Antibody Fv variants against an S4 domain-containing protein from Neomegalonema

Target sequence: MKRDGRGGAKSAPPEALAESSEESGGARRLDKWLFAARWFRTRAAAAEAVASGAVRRNGIRCVKPGQTLNPGDVLTIRRARDVALIRVLAFADRRGGAEQAQGLYQEIGSDHAEPDLASKDARA

Starting Fv, with heavy (H:) and light (L:) chains each numbered sequentially: VH: QVQLQQSRAELARPGASVKMSCKASGYTLSDNEDQWVKQRPGQALEWIGYILSADGASKNNQKFKDKATLTADKSSSTAYMQLSSLTSDDSAVYYCARLEFFPVYWGQGTTLTVSS VL: DIVLTQSPAILSVTPGDSVSLSCRASQSVFKALHWYQQRSHESPRLLITYASTRASGIPSRFSGNGSGTDFTLNINSVETEDFGMYFCQQDFDDPDTFGGGTKLEIK

Predicted complex (target, then binder):
């Protein structure tokens, strides 16, 4: 058996990929993700927050609502009543319930070791 | 790893303009945020604003809206700040700081003296 | 603008002492509070981010706590290299602001 994760062809991938299409790139947009993960009540509010500089991606302000996210990206999200530091875990095509939304990210707490931040040591 | 070299001390007359630079060397990433900070002797640091390398977007502290203009040259990995209509209140040390993903790198500072 | 008030203004200690520095915000900044060290004639250096997370390379003798309006930087067993100025900074709301600083000096 030939194991290639994915492959589009696939034959299979397994990754048949019937749907591993690049169209899901829209689901990886920062504004869509923020909405799907329930950080903002509407997608428009998420986009506005991004454009105003309220969101940082990997420590750097990101003002493009369509910025593509990757798993492992760390976001800082400023809202009127809190500031959250989270790691992106997954994406959803649609905004689901609260439990599904909580599965899209991991909150980074005080016990958190300088973790698997991809770029590593980001704060000097 | 990344080192920031700021331009040398400046002496200027009231009403003039100066342009300072902040050049990054060493291994640098394409996505970064450059910030500028003012420090007068014995006083707190004041945030001037930022500029993003990814798309050139910038924002100034309202206090510096008409005072400071932030630009960047991505090909030379250099950020610039122009200060205009100088007064003695502009005499200070100015720092640049570069945020790449999570590290924050600081330049050594550029001293501006505005003699009246 | 959010005002950050640091106290005490000057803290004189002997190496080996443990100290706490205070920063109070004029309104809640939640956890968006960061601590910097600035030694004489040097640029600032980030010590603690988001109230309690040590920056990379910062010795464990530095720790931070607090949220909302009241924050503390702790330095356990001060070393000779620790003398200098300490500033807090908030980036919860624009513009970013800095506290007036606490000078840590040798007794």
């Amino acid at each position: 058996m030939k194991r290639d994760g994915r492959g589009g062809a696939k034959s299979a991938p397994p990754e048949a990929l019937a749907e591993s299409s690049e169209e899901s790139g829209g689901a990886r947009r920062l504004d869509k993700w923020l909405f799907a993960a329930r950080w903002f009540r509407t997608r428009a509010a998420a986009a506005e927050a991004v454009a105003s500089g309220a969101v940082r991606r990997n420590g750097i302000r990101c003002v493009k609502p369509g910025q593509t996210l990757n798993p492992g990206d760390v976001l800082t999200i400023r809202r009127a009543r809190d500031v959250a530091l989270i790691r992106v875990l997954a994406f959803a095509d649609r905004r689901g319930g609260a439990e599904q939304a909580q599965g899209l990210y991991q909150e980074i707490g005080s016990d958190h070791a300088e973790p698997d931040l991809a770029s590593k040591d980001a704060r000097a | 790893q990344v080192q920031l070299q700021q331009s040398r001390a400046e002496l200027a007359r009231p009403g003039a303009s100066v342009k300072m630079s902040c050049k990054a060397s060493g291994y640098t990433l394409s996505d970064n945020e450059d910030q500028w900070v003012k420090q007068r002797p014995g006083q707190a640091l004041e945030w001037i604003g930022y500029i993003l390398s990814a798309d050139g977007a910038s924002k100034n502290n309202q206090k510096f809206k008409d005072k400071a203009t932030l630009t960047a040259d991505k090909s030379s990995s250099t950020a610039y700040m122009q200060l205009s209509s100088l007064t003695s209140d502009d005499s200070a040390v100015y720092y640049c700081a570069r945020l790449e993903f999570f590290p924050v790198y600081w330049g050594q500072g550029t001293t501006l003296t505005v003699s009246s | 603008d959010i005002v950050l008030t640091q106290s005490p203004a000057i803290l004189s200690v002997t190496p080996g002492d443990s100290v706490s520095l205070s920063c109070r915000a004029s309104q809640s900044v939640f956890k968006a509070l960061h601590w910097y060290q600035q030694r004489s004639h040097e640029s600032p250096r980030l010590l603690i981010t988001y109230a309690s997370t040590r920056a990379s390379g910062i010795p464990s003798r530095f720790s931070g706590n607090g949220s909302g309006t009241d924050f503390t930087l702790n330095i356990n067993s001060v070393e000779t290299e620790d003398f200098g100025m300490y500033f807090c900074q908030q980036d919860f709301d624009d513009p970013d602001t800095f506290g007036g600083g606490t000078k840590l000096e040798i007794k």

All structures and outcomes here are computed predictions, and none has been checked by experiment.

The first variant changes H:tyrosine 50 to lysine and L:threonine 49 to serine. H:Tyr50, in CDR-H2, lies against target Arg61, while framework L:Thr49 has no stable contact. Once these substitutions are made, the predicted interaction is severely undermined. No reliable binding orientation emerges. Replacing an aromatic ring with a positive charge beside an arginine is a plausible cause, although the serine may contribute. The starting design remains the current lead.

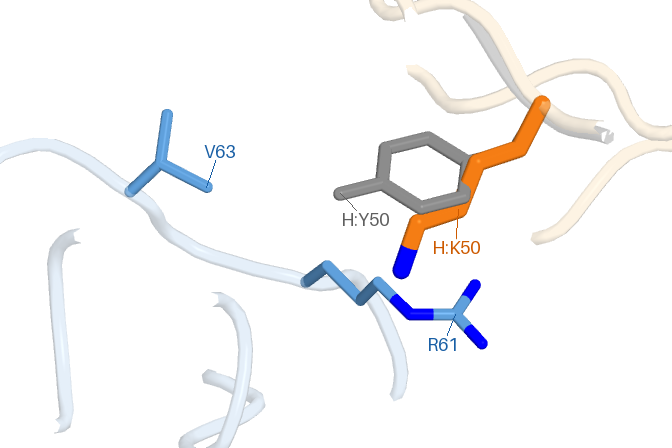
H:tyrosine 50 to lysine, overlaid on the earlier pose near target Arg61 and Val63, with the old side chain gray, the new one orange and target residues blue. Here and below, any dashes link polar atoms that lie close in one sampled model; some don't hold up in repeat predictions, and the text doesn't count them.

Next comes L:aspartate 91 to arginine, in CDR-L3, where the aspartate forms a salt bridge with target Arg56. The predicted consequence is preserved binding, and the lead stands. In a shifted pose, L:Arg91 makes a backbone hydrogen bond with Arg56, and L:Asp96 takes over the salt bridge, which may explain why the charge reversal is tolerated. H:Phe102 loses contact with target Leu117.

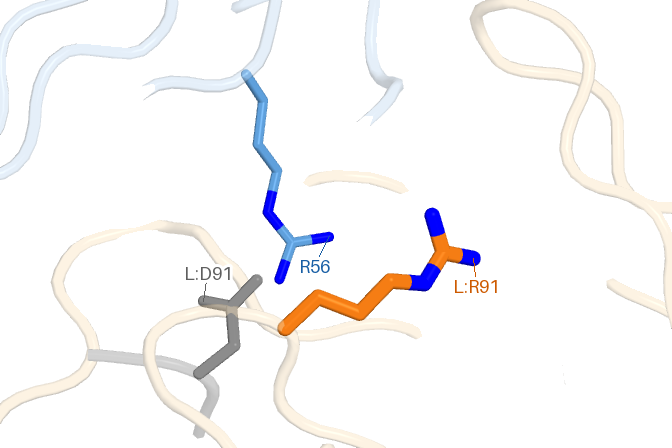
L:aspartate 91 to arginine, with target Arg56.

H:phenylalanine 101 to methionine replaces a CDR-H3 ring that rests against target Asn58. Binding-wise, the variant is predicted to be unchanged, and it is not kept. The pose shifts, and methionine retains the contact while adding a backbone-to-backbone hydrogen bond with Asn58. The ring itself appears dispensable.

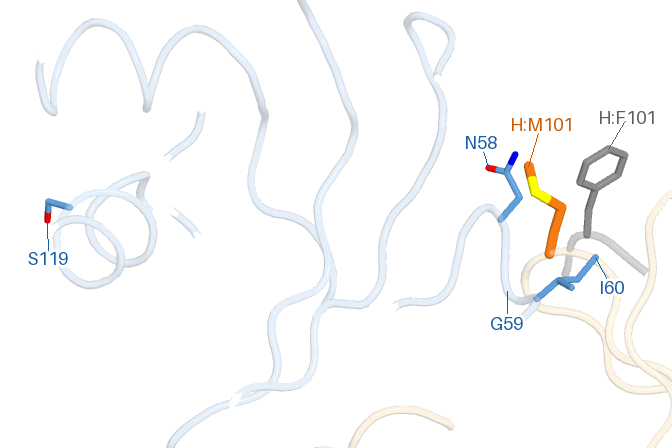
H:phenylalanine 101 to methionine, with target Asn58, Gly59, Ile60 and Ser119.

H:valine 104 to leucine is paired with L:aspartate 91 to glutamate. The CDR-H3 valine has no consistent contact, and the aspartate pairs with target Arg56. This mutant shows diminished predicted binding and is dropped. Its placement on the target is uncertain, so contacts cannot explain the loss. Both side chains grow, and either might disturb the fit.

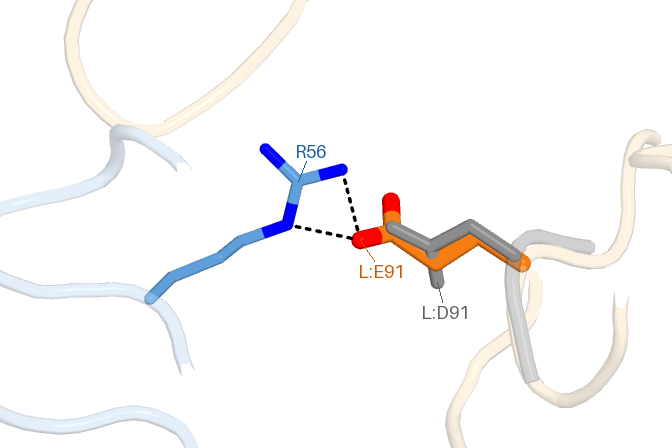
L:aspartate 91 to glutamate, with target Arg56.

Another variant combines L:serine 52 to phenylalanine with L:phenylalanine 92 to tyrosine. L:Ser52, in CDR-L2, makes no lasting contact. L:Phe92, in CDR-L3, sits against target Arg78 and Val83 and has a backbone hydrogen bond with Arg78. Relative to the current lead, the variant is predicted to bind better, and both substitutions are carried forward. L:Tyr92 keeps those contacts and adds a hydrogen bond to the backbone of target Arg79, presumably through its hydroxyl. The pose shifts, and L:Phe30 gains contact with Val83. L:Phe52 makes no stable contact, so the tyrosine is the likelier contributor, though it is not tested alone.

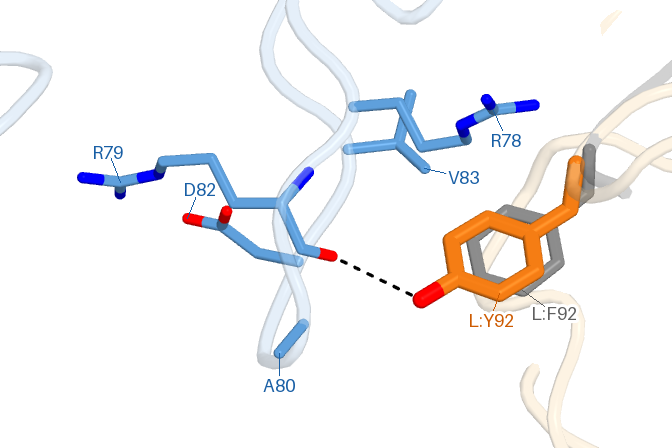
L:phenylalanine 92 to tyrosine, with target Arg78, Arg79 and Val83.

H:glutamate 33 to aspartate and H:tyrosine 50 to leucine both alter neighbors of target Arg61. H:Glu33, in CDR-H1, lies along it, forms a salt bridge with it and hydrogen bonds to its backbone, while H:Tyr50 leans on it. With both made, the modelled interaction is greatly undermined, and the lead stays. The complex has no dependable arrangement. The shorter acid may fall short of Arg61, and leucine lacks a flat face to offer it, but the two effects cannot be separated.

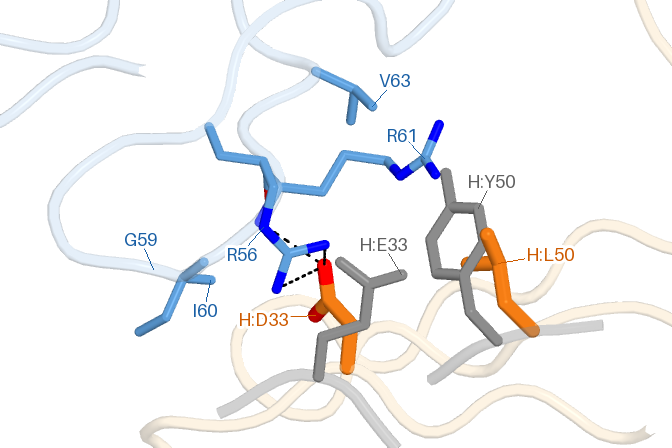
H:glutamate 33 to aspartate and H:tyrosine 50 to leucine, with target Arg56, Arg61 and Val63.

L:tyrosine 92 to arginine replaces the ring that contacts target Arg78 and Val83 and hydrogen bonds with Arg78 and Arg79. The expected consequence is preserved binding, so tyrosine stays. L:Arg92 loses the packing but keeps the Arg78 backbone bond and bonds to the backbones of target Arg79 and Ala80. Elsewhere, L:Asp94 gains a salt bridge with Arg78 and L:Asp91 a backbone bond with it. Polar contacts seem to compensate for the ring.

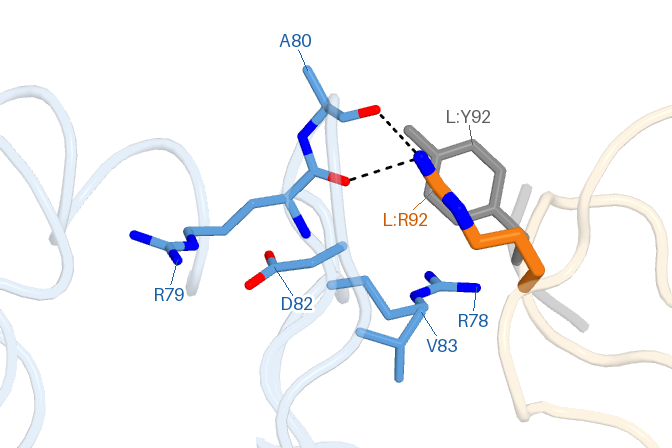
L:tyrosine 92 to arginine, with target Arg78, Arg79, Ala80 and Val83.

H:phenylalanine 101 to leucine is tried with L:aspartate 91 to glutamate. The old residues contact target Asn58 and Arg56, respectively. In predicted binding, the variant is impaired, and it is set aside. H:Leu101 adds a backbone bond with Asn58 and touches target Val74, while L:Glu91 keeps the salt bridge but no longer nestles against Arg56. The pose moves, and despite some new contacts, L:Phe30 loses target Asp82 and Val83, and L:Tyr92 loses its bond to Arg79. Both variants with L:Glu91 fare worse in the predictions, which casts suspicion on the longer acid without isolating it.

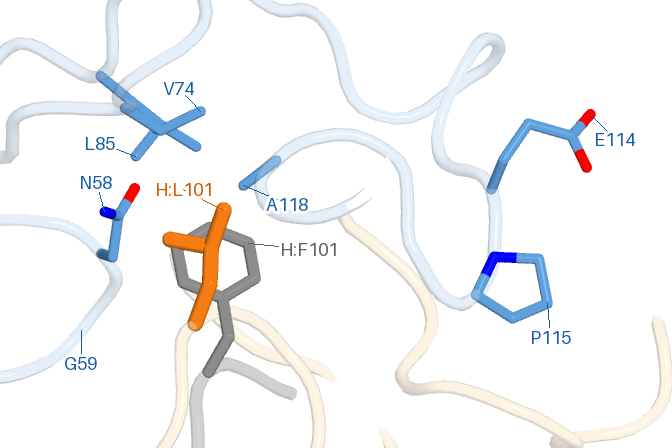
H:phenylalanine 101 to leucine, with target Asn58, Gly59 and Val74.

L:valine 29 to leucine accompanies L:tyrosine 50 to asparagine. The CDR-L1 valine only grazes target Val83, whereas the CDR-L2 tyrosine lies against target Thr76 and Leu85. The mutant's computed binding is diminished, and neither substitution is kept. In the shifted pose, L:Leu29 remains marginal, L:Phe52 reaches target Ser110, and L:Asn50 holds no stable contact. A small polar side chain probably cannot cover these strand residues as the ring does.

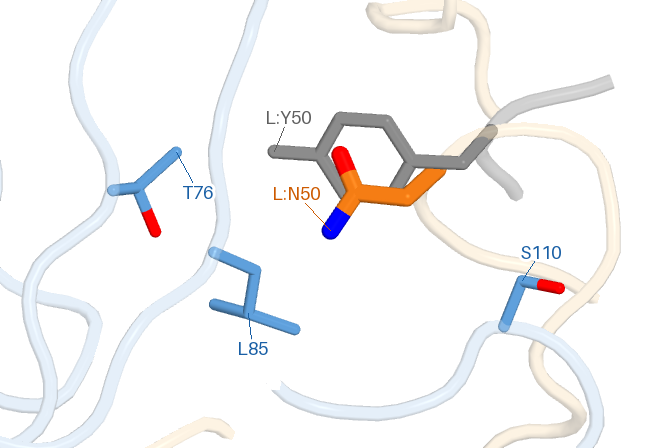
L:tyrosine 50 to asparagine, with target Thr76, Leu85 and Ser110.

L:phenylalanine 30 to asparagine changes a CDR-L1 residue that covers target Arg81, Asp82 and Val83. Relative to the current lead, the variant is predicted to bind worse, so phenylalanine remains. L:Asn30 still touches Asp82 and Val83 and hydrogen bonds to the backbones of Arg81 and Val83. The pose shifts, bringing other light-chain contacts but breaking a salt bridge between L:Asp94 and target Arg61. The new bonds apparently do not repay the loss of the ring and that bridge.

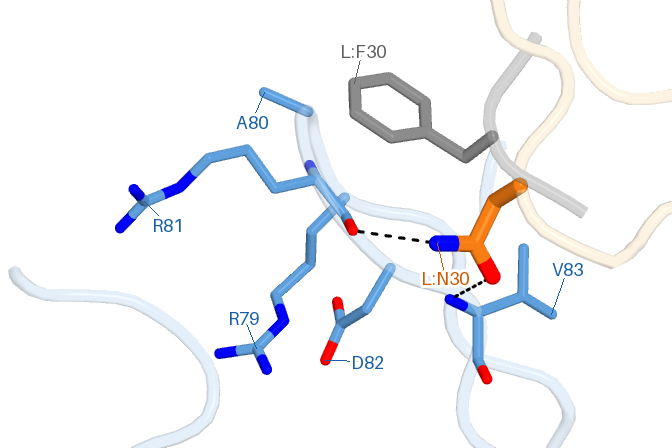
L:phenylalanine 30 to asparagine, with target Arg81, Asp82 and Val83.

H:asparagine 32 to aspartate, in CDR-H1, is combined with L:aspartate 93 to asparagine, in CDR-L3. The old residues just brush target Ile60 and Arg78, respectively. Once the pair is introduced, the predicted interaction is sharply undermined, and the lead is retained. Both contacts remain faint and do not account for the drop. Removing a negative charge near Arg78, or adding one near hydrophobic Ile60, could be responsible.

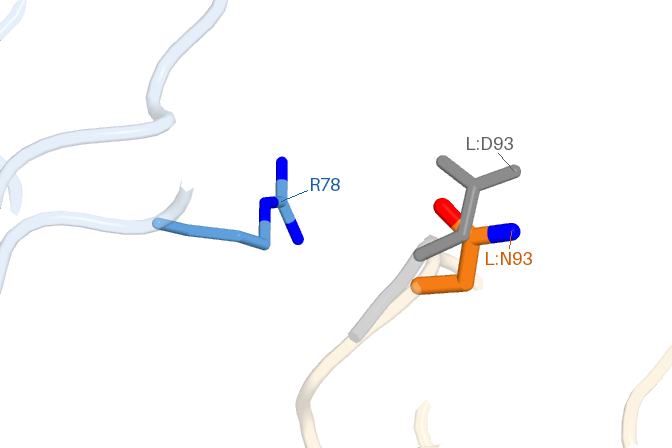
L:aspartate 93 to asparagine, with target Arg78.

H:phenylalanine 101 to histidine comes with L:aspartate 91 to asparagine. The phenylalanine touches target Asn58, and the aspartate both touches and forms a salt bridge with target Arg56. The predicted consequence is strengthened binding, and this variant becomes the current lead. H:His101 keeps its contact and adds a backbone-to-backbone bond with Asn58, while L:Asn91 stays against Arg56 without the bridge. Methionine and leucine make the same backbone bond, so it alone is unlikely to explain the gain. A polar ring may suit this loop, but the credit belongs to the pair.

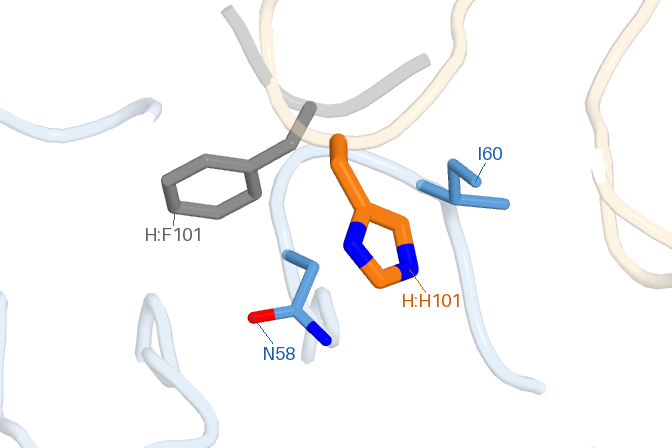
H:phenylalanine 101 to histidine, with the old binder overlaid on the new pose near target Asn58 and Ile60.

L:valine 29 to isoleucine enlarges a residue in only glancing contact with target Val83. Binding-wise, the variant is expected to be unchanged, and valine is kept. Isoleucine stays just as peripheral, which probably explains the lack of effect, although L:Tyr92 loses its bond to target Arg79.

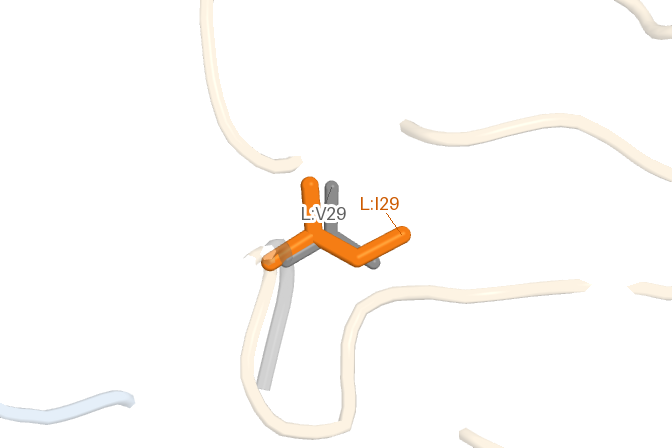
L:valine 29 to isoleucine, with no target residue near enough to draw.

H:proline 103 to lysine alters a CDR-H3 residue with no persistent target contact in the current lead. The mutant shows enhanced predicted binding and becomes the lead. Lysine makes no stable contact either, so the contacts leave the gain unexplained. Removing proline might let the loop settle differently.

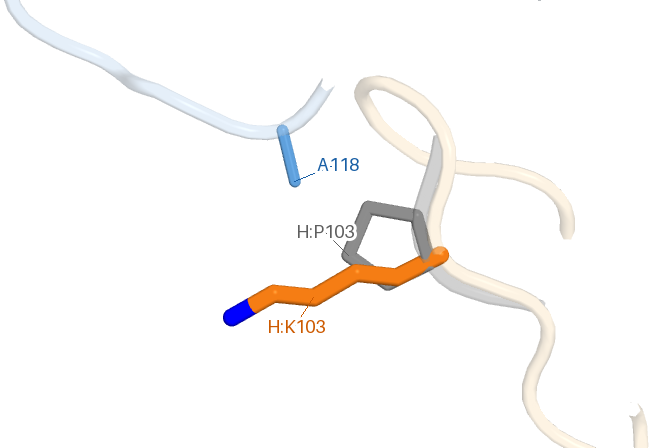
H:proline 103 to lysine, with target Ala118.

This is the best design overall. It carries H:His101, H:Lys103, L:Phe52, L:Asn91 and L:Tyr92, and is predicted to bind far better than the start, with a confidently modelled interface.

Final sequence: VH: QVQLQQSRAELARPGASVKMSCKASGYTLSDNEDQWVKQRPGQALEWIGYILSADGASKNNQKFKDKATLTADKSSSTAYMQLSSLTSDDSAVYYCARLEHFKVYWGQGTTLTVSS VL: DIVLTQSPAILSVTPGDSVSLSCRASQSVFKALHWYQQRSHESPRLLITYAFTRASGIPSRFSGNGSGTDFTLNINSVETEDFGMYFCQQNYDDPDTFGGGTKLEIK

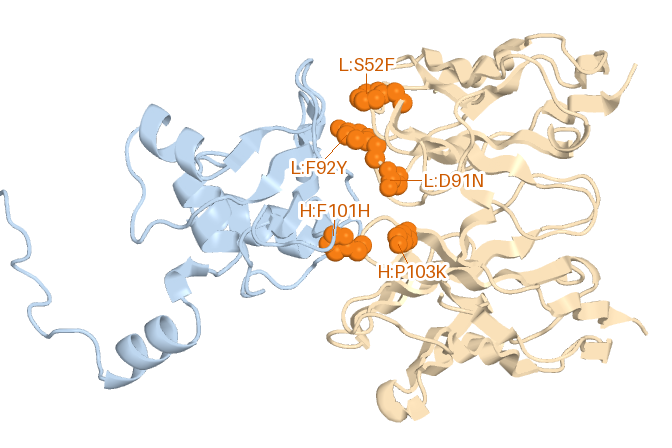
The final complex, with the target pale blue, the binder pale orange and side chains that differ from the start as orange spheres.

The predictions favor a binder that meets this target's arginines with acids and aromatic rings. Target Arg61 is held by H:Glu33, L:Asp94 and L:Asp96, with H:Trp47, H:Tyr50 and H:Leu52 against it. L:Asp93 pairs with target Arg78, and H:Asp31 with target Arg57. Target Arg56 needs no acid at L:91, where neutral asparagine serves.

Rings are also favored at L:30, over target Arg81 to Val83, and at L:50, over Thr76 and Leu85. L:92 suits a side chain able to hydrogen bond to the target backbone at Arg79, with tyrosine and arginine about equal. H:His101 and H:Phe102 engage target Asn58 and Ala118, and lysine is preferred to proline at H:103.

The predictions argue against asparagine at L:30. Less certainly, because they appear only in pairs, they also disfavor replacing H:Tyr50, shortening H:Glu33, glutamate at L:91, asparagine at L:50, and combining H:Asp32 with L:Asn93.